# Exploring a minibinder's interface with an Actinomycetota protein

The target was a virulence factor domain-containing protein from Actinomycetota, possibly just one domain of it.

Target sequence: MVTIFWRDIPAQVRADTADGDTERLLLEPRFQHAIDRAATVAGLTDTHSYVAQWRRESAGIDGEPAAAAHARAAELDRAYPRDRLEALVANGGLEPPSPEPRSEEEQTHP

Starting design, an 89-residue minibinder: SAAEARRMRKMLVQILRALREIAPKKFHAEADRLYNLLQGMHAAGVSDKEIGGEMQKPVGELAQAIMEQSSEHFDAVKKAVAEIVKANQ

Folding the sequences together gives this model.
């Protein structure tokens, strides 16, 4: 099973079946919209820069490949609510650092 | 700069040729259309900067569509683009 990311934003899940077929699942359109916005924020809109940011993650499959791909797509859909995607966009497609407890910056303002 | 814009246009031409060679046949018409559009703008005297501004997104979208076909296409496109960048440094 393969998950396709642009930086840290997922876009697609693929699973190759034992028959040699490939099941390809695009995620919801909001993911591609986030990728387009993140590329603009990061200044990575030249073709070569944009292409360089695509990566794939391979994982083993428990059970039927098609079912595993659908489960992964559903997991990704749930794991990336609007707030998480907006944070990724604001950080150019990279996961931001964890927020500090009690907003450390607010406490340090005189 | 004018020199950087010319380098970007030349890389886009090389990328389009590589994408056409890598891609399944169903993408050849779009690859040819983009190549002819780019070359037509250049022949008409459109600046390299404006050509780049018009062509980066549709060429990137074509590359992505080809990369989405299979792991073999994904790896081939990434490798070809990386080699083109090195050749034009």
């Amino acid at each position: 099973m393969v998950t396709i990311f642009w930086r840290d934003i997922p876009a697609q899940v693929r699973a190759d079946t034992a028959d040699g077929d490939t099941e390809r699942l695009l995620l919801e359109p909001r993911f591609q919209h986030a990728i387009d916005r993140a590329a603009t924020v990061a200044g990575l809109t030249d073709t070569h820069s944009y292409v360089a940011q695509w990566r794939r993650e391979s994982a083993g499959i428990d059970g039927e490949p098609a079912a595993a791909a659908h489960a992964r797509a559903a997991e990704l859909d749930r794991a990336y609510p609007r707030d998480r995607l907006e944070a990724l966009v604001a950080n150019g497609g990279l996961e931001p650092p964890s927020p500090e407890p009690r907003s450390e910056e607010e406490q340090t303002h005189p | 700069s004018a020199a950087e814009a010319r380098r970007m246009r030349k890389m886009l031409v090389q990328i389009l040729r590589a994408l056409r060679e890598i891609a399944p046949k169903k993408f050849h018409a779009e690859a040819d259309r983009l190549y002819n559009l780019l070359q037509g703008m250049h022949a008409a005297g459109v600046s390299d900067k404006e050509i780049g501004g018009e062509m980066q997104k549709p060429v990137g979208e074509l590359a992505q569509a080809i990369m989405e076909q299979s792991s073999e296409h994904f790896d081939a496109v990434k490798k070809a683009v990386a080699e083109i960048v090195k050749a034009n440094q």

All structures here were computed, and each outcome reflects a predicted interface rather than a measured affinity.

The binder met the target with three helices. On helix 1, M8 and I15 rested against target H48 and T47, respectively. Helix 3 ran from target D46 and T47 past Y50 and W54 to Q12. Helix 4 reached from the target's strand arginines, R14 and R56, back to its helical V51 and H48.

## 1. V77->T / V81->K

With V77->T / V81->K, the first candidate ranked far lower than the start. Both valines sat on helix 4, where V77 grazed target V51 and V81 nestled against H48 and V51. The model could no longer place the binder reliably. Burying a charged lysine may have been the problem, though the two substitutions were not separated.

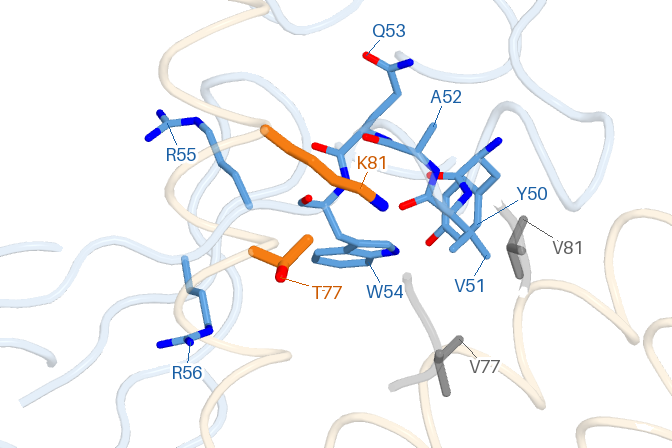
V77->T / V81->K overlaid on the earlier pose near target V51 and W54, with old side chains gray, new ones orange and target residues blue. The close-ups each come from a single predicted structure, whose polar contacts are dashed; some don't hold up in repeat predictions, and the text doesn't count them.

## 2. V81->I

V81->I alone made the design less likely to bind, by the model. Isoleucine kept valine's contacts with target H48 and V51, and binder K78 gained one with target A52. Those contacts do not explain the drop, though the extra carbon may have crowded a snug site.

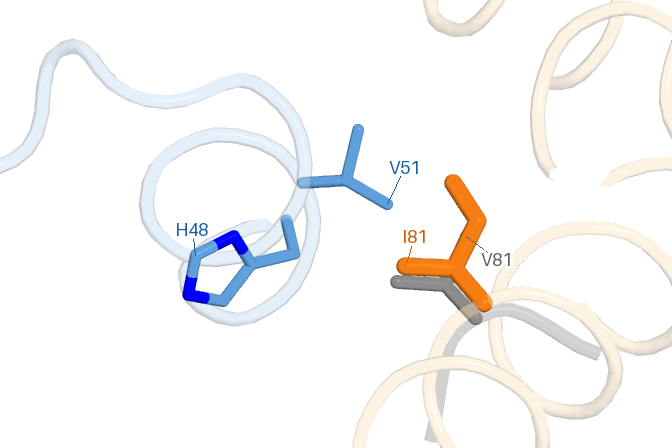
V81->I beside target H48 and V51.

## 3. Q64->L

The ranking fell sharply with Q64->L on helix 3. Glutamine had hydrogen-bonded to target Q32 and Y50 while lying against W54. Leucine, which has no polar tip, kept only the W54 contact, suggesting that the hydrogen bonds supplied much of this position's value.

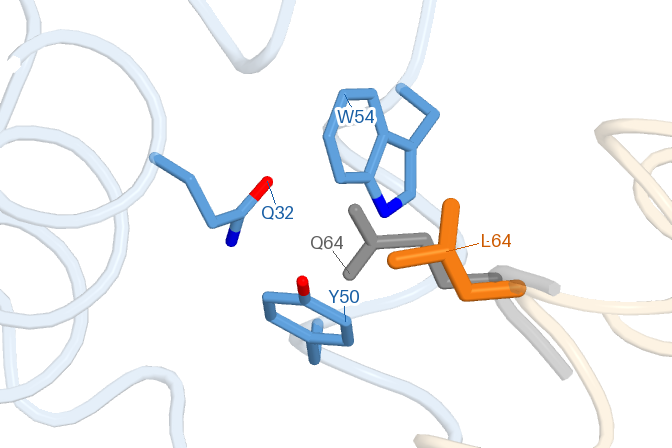
Q64->L among target Q32, Y50 and W54.

## 4. E68->D / F74->W

The model rated E68->D / F74->W far less likely to bind. Binder E68 had leaned on target Q12, and F74 had sat among the target's strand residues I4, W54, R55 and R56. No dependable arrangement emerged for this candidate. Aspartate's shorter reach, tryptophan's bulk or both could have been responsible.

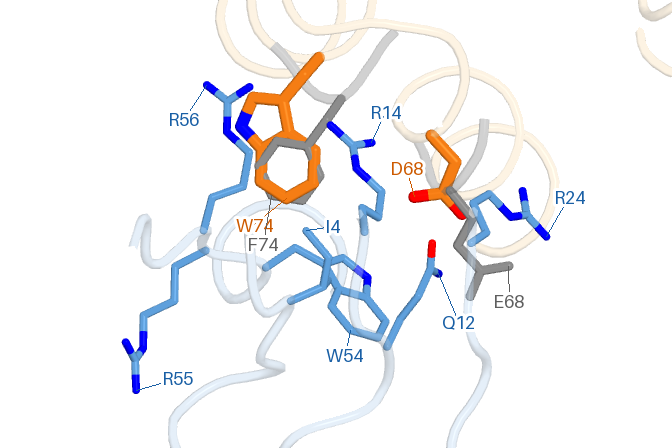
E68->D / F74->W with target I4, Q12, W54 and R56.

## 5. Q56->D

Q56->D ranked higher than the start and became the best design so far. Like glutamine, this helix 3 aspartate touched D46 in a target loop and hydrogen-bonded to both the backbone and side chain of T47. Binder L12 also settled against T47. Perhaps the shorter side chain let the loop sit more snugly, outweighing the cost of bringing two acids together.

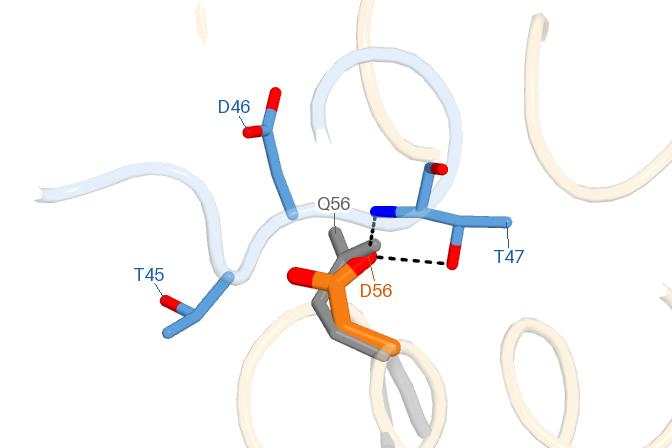
Q56->D beside target T45, D46 and T47.

## 6. Q64->A / K78->A

Added to the D56 design, Q64->A / K78->A ranked far lower. Alanine could replace neither Q64's hydrogen bonds to target Q32 and Y50 nor K78's to the backbone of target A52 and W54. The binder's placement became uncertain, plausibly because helices 3 and 4 each lost a polar anchor.

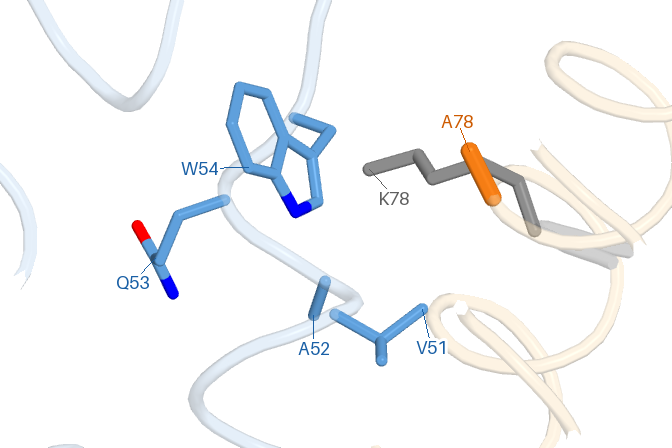
K78->A with target V51, A52, Q53 and W54.

## 7. Q64->R / K78->Y

Larger residues at the same positions, Q64->R / K78->Y, also left the design far less likely to bind, by the model. There was no trustworthy structure to inspect. Arginine and tyrosine can form hydrogen bonds, but their shapes may not have suited the partners that glutamine and lysine had reached.

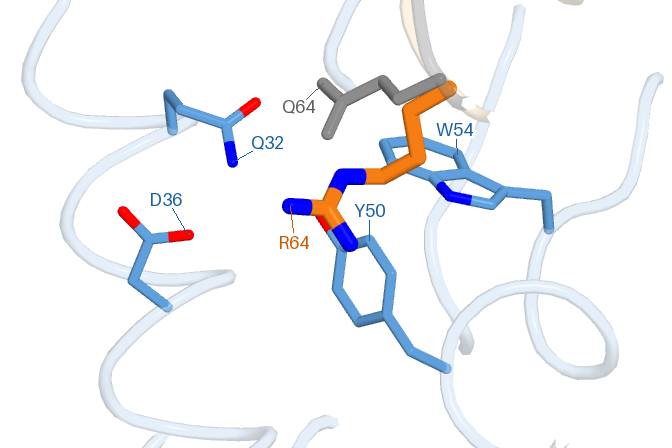
Q64->R superimposed on the earlier pose, near target Q32, D36, Y50 and W54.

## 8. V59->P / E68->K

V59->P / E68->K ranked far below the best design so far. Binder V59 had rested on target T47, while E68 touched Q12 and bonded to it through the backbone. The model found no convincing fit afterward. Proline could have distorted helix 3, but the charge reversal may also have contributed.

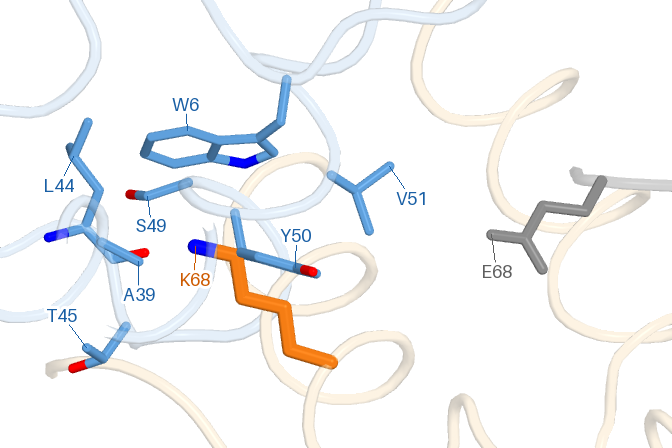
E68->K overlaid on the earlier pose, with target W6, L44 and Y50 among the residues drawn.

## 9. M11->Y / S71->I

The candidate carrying M11->Y / S71->I ranked lower. On helix 1, tyrosine made fuller contact with target H48 than methionine had. On helix 4, isoleucine stayed against target R56 and reached V2, but gave up serine's hydrogen bond to R14. Nearby, binder E68 left target Q12, and the backbones of E68 and Q69 bonded to R14. A greasy side chain between two arginines may have been a poor trade, although it was not tested alone.

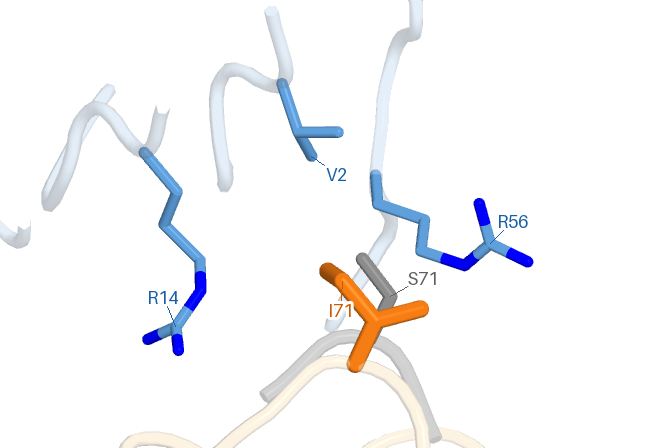
S71->I among target V2, R14 and R56.

## 10. M11->Q / D75->A

By the model, binding was far less likely with M11->Q / D75->A. Glutamine only brushed target H48, as methionine had, while alanine removed helix 4's salt bridge to target R56. Binder S71 also lost its bond to R14. New backbone bonds to both arginines apparently did not compensate, and the missing charge pair seems the likelier cause.

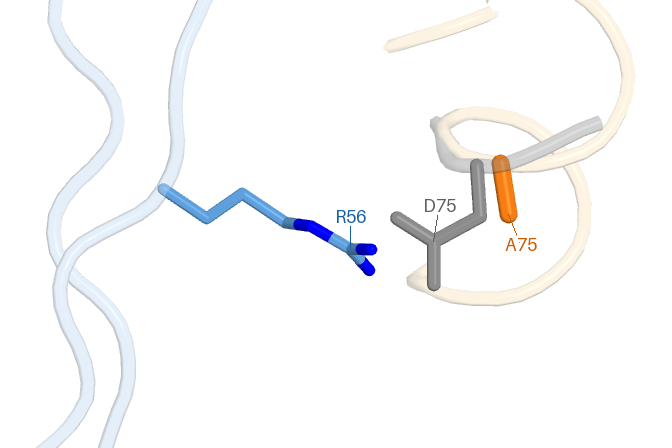
D75->A beside target R56.

## 11. M55->L / M67->I

M55->L / M67->I ranked higher, and both helix 3 substitutions joined D56 in the best design so far. Position 55 skimmed target T47 before and after. I67 kept methionine's contact with target W54, lost V51 and gained a backbone hydrogen bond to R14. Binder K78 now lay against W54 and bonded to V51's backbone. The compact isoleucine may have made room for that lysine, though L55 could share the credit.

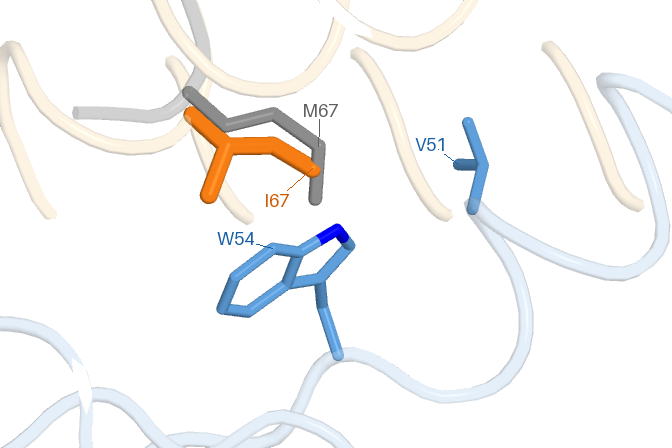
M67->I next to target V51 and W54.

## 12. M11->D / G60->N

M11->D / G60->N left the ranking essentially unchanged and was not kept. Where glycine had hardly reached the target, N60 pressed against T47 and Y50 and hydrogen-bonded to T47 and the backbone of T45. However, binder positions 8 and 11, both resting on target H48 by this stage, lost that contact, and D56 lost its backbone-mediated bonds with T47. The gains and losses may have cancelled.

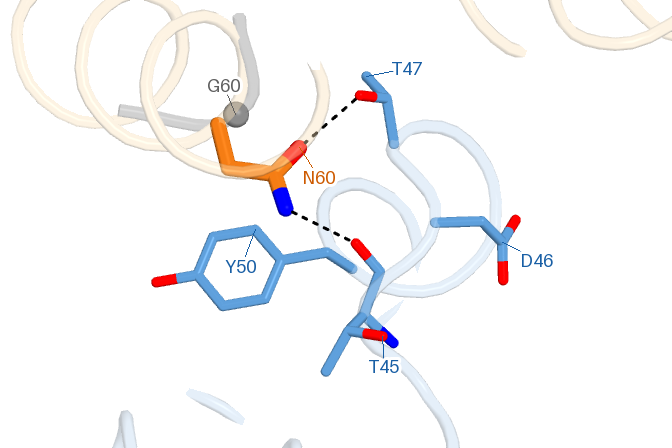
G60->N near target T45, D46, T47 and Y50.

## 13. Q64->K / N88->H

Q64->K / N88->H sent the ranking far lower. Position 88 made no lasting contact as either residue. K64 lay against target Q32 and W54 but lacked glutamine's hydrogen bonds to Q32 and Y50. As with leucine earlier, this suggested that filling the space could not replace an amide, which both donates and accepts hydrogen bonds.

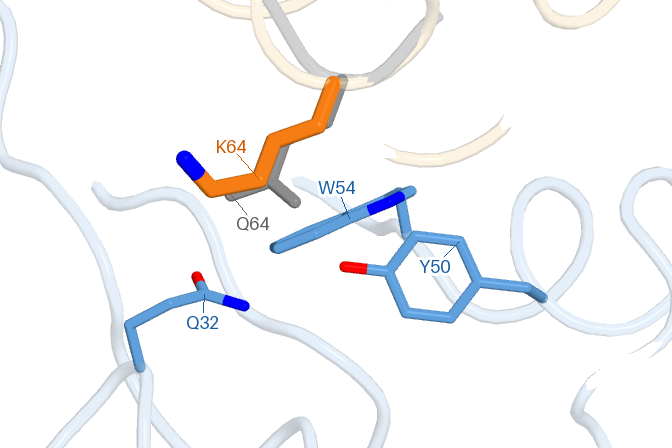
Q64->K with target Q32, Y50 and W54.

## 14. F74->W

On its own, F74->W was far less likely to bind, by the model. Phenylalanine had fitted among target I4, W54, R55 and R56, whereas tryptophan yielded no reliable placement. Its double ring was probably too large for the site, which could also account for candidate 4.

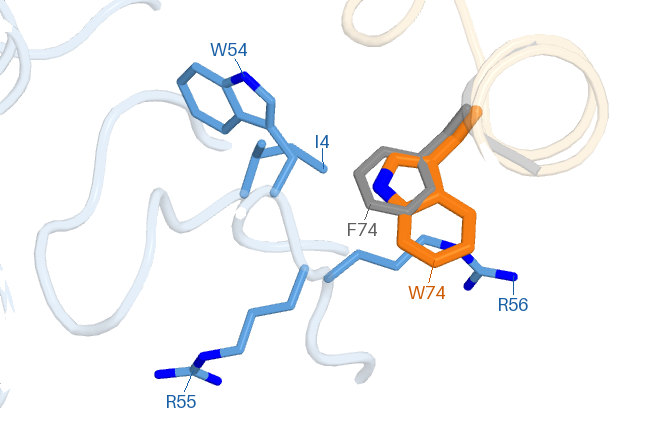
F74->W superimposed on the earlier pose among target I4, W54, R55 and R56.

## 15. G60->S / F74->I

A much lower ranking followed G60->S / F74->I. Serine added a hydrogen bond to target T47 and firmer contact with Y50. Isoleucine retained target I4, R55 and R56 but lost W54, and several neighboring hydrogen bonds shifted or vanished. A branched side chain may have been a poor stand-in for the flat ring, though serine's role was not isolated.

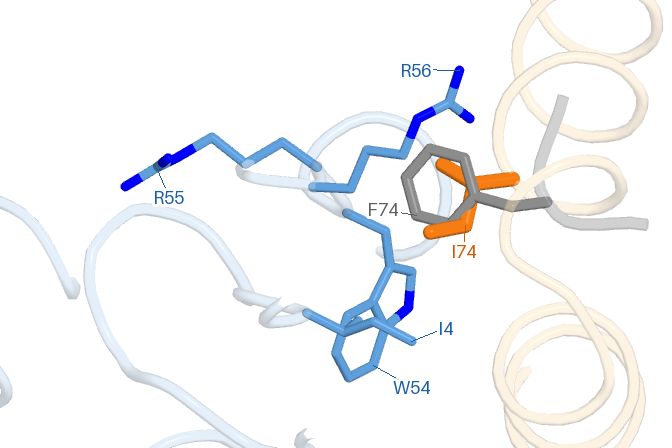
F74->I beside target I4, W54, R55 and R56.

## 16. Q64->M / D75->E

The model judged Q64->M / D75->E far less likely to bind and could not position the binder with confidence. Methionine lacked the amide that had bonded to target Q32 and Y50. Glutamate kept the charge that had paired with target R56, though on a longer arm. Earlier candidates pointed toward the loss of Q64, without clearing E75.

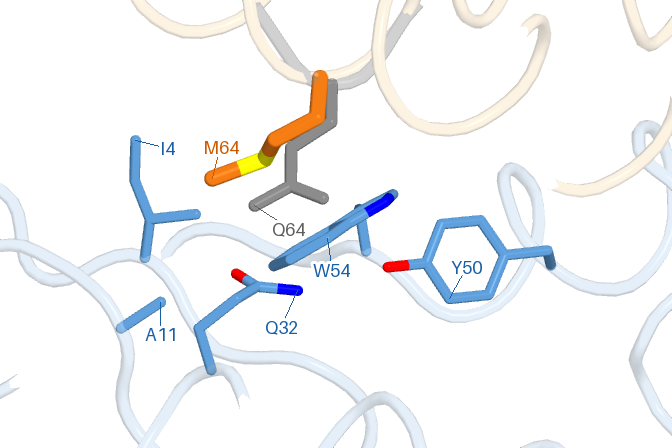
Q64->M with target I4, A11, Q32, Y50 and W54.

## 17. E68->F / S71->D

E68->F / S71->D ranked higher and was kept. F68 preserved glutamate's contact and backbone bond with target Q12 while spreading onto the nonpolar I4, L26 and W54. D71 replaced serine's hydrogen bond to target R14 with salt bridges to both R14 and R56. Each substitution appeared to match its surroundings, so either or both could explain the gain.

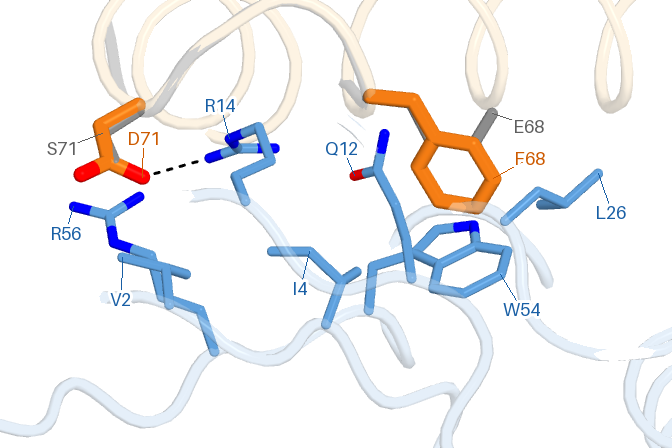
E68->F / S71->D among target I4, Q12, R14, L26, W54 and R56.

## The final design

Candidate 17 was the best overall. It carried Q56->D, M55->L / M67->I and E68->F / S71->D, ranked far higher than the start and had a confidently predicted interface.

Final sequence: SAAEARRMRKMLVQILRALREIAPKKFHAEADRLYNLLQGMHAAGVSDKEIGGELDKPVGELAQAIIFQSDEHFDAVKKAVAEIVKANQ

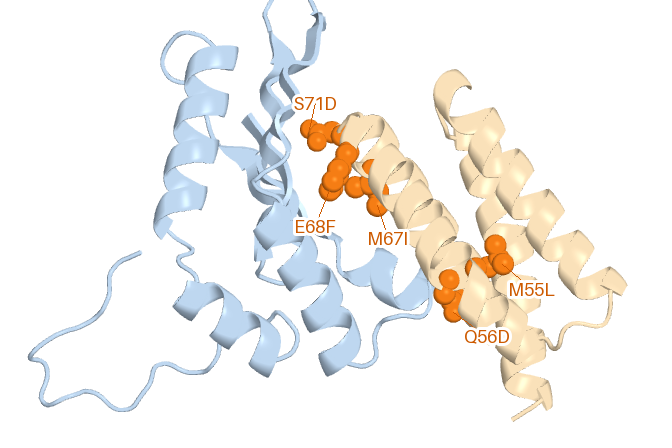
The final complex, with the target pale blue, the binder pale orange and side chains that differ from the start as orange spheres.

## What this target wants

The predictions favor a binder that surrounds target W54 with closely fitted side chains: phenylalanine at 74, glutamine at 64 bonding to target Q32 and Y50, and lysine at 78 reaching the target backbone. Nonpolar I67 and F68 complete that patch, while aspartates at 71 and 75 meet the neighboring target arginines. Apart from Q64 and F74, support for these choices comes from paired substitutions. Around target T47 and H48, the model prefers a short, hydrogen-bonding aspartate at 56 and a small, nonpolar valine at 81.

The same predictions argue against replacing binder Q64, enlarging F74 or V81, and probably against removing F74's ring, stripping the charge from D75, or putting a greasy residue at 71 or a proline in helix 3. Extra contacts were not enough on their own: the candidates that ranked higher added theirs while keeping the main anchors in place.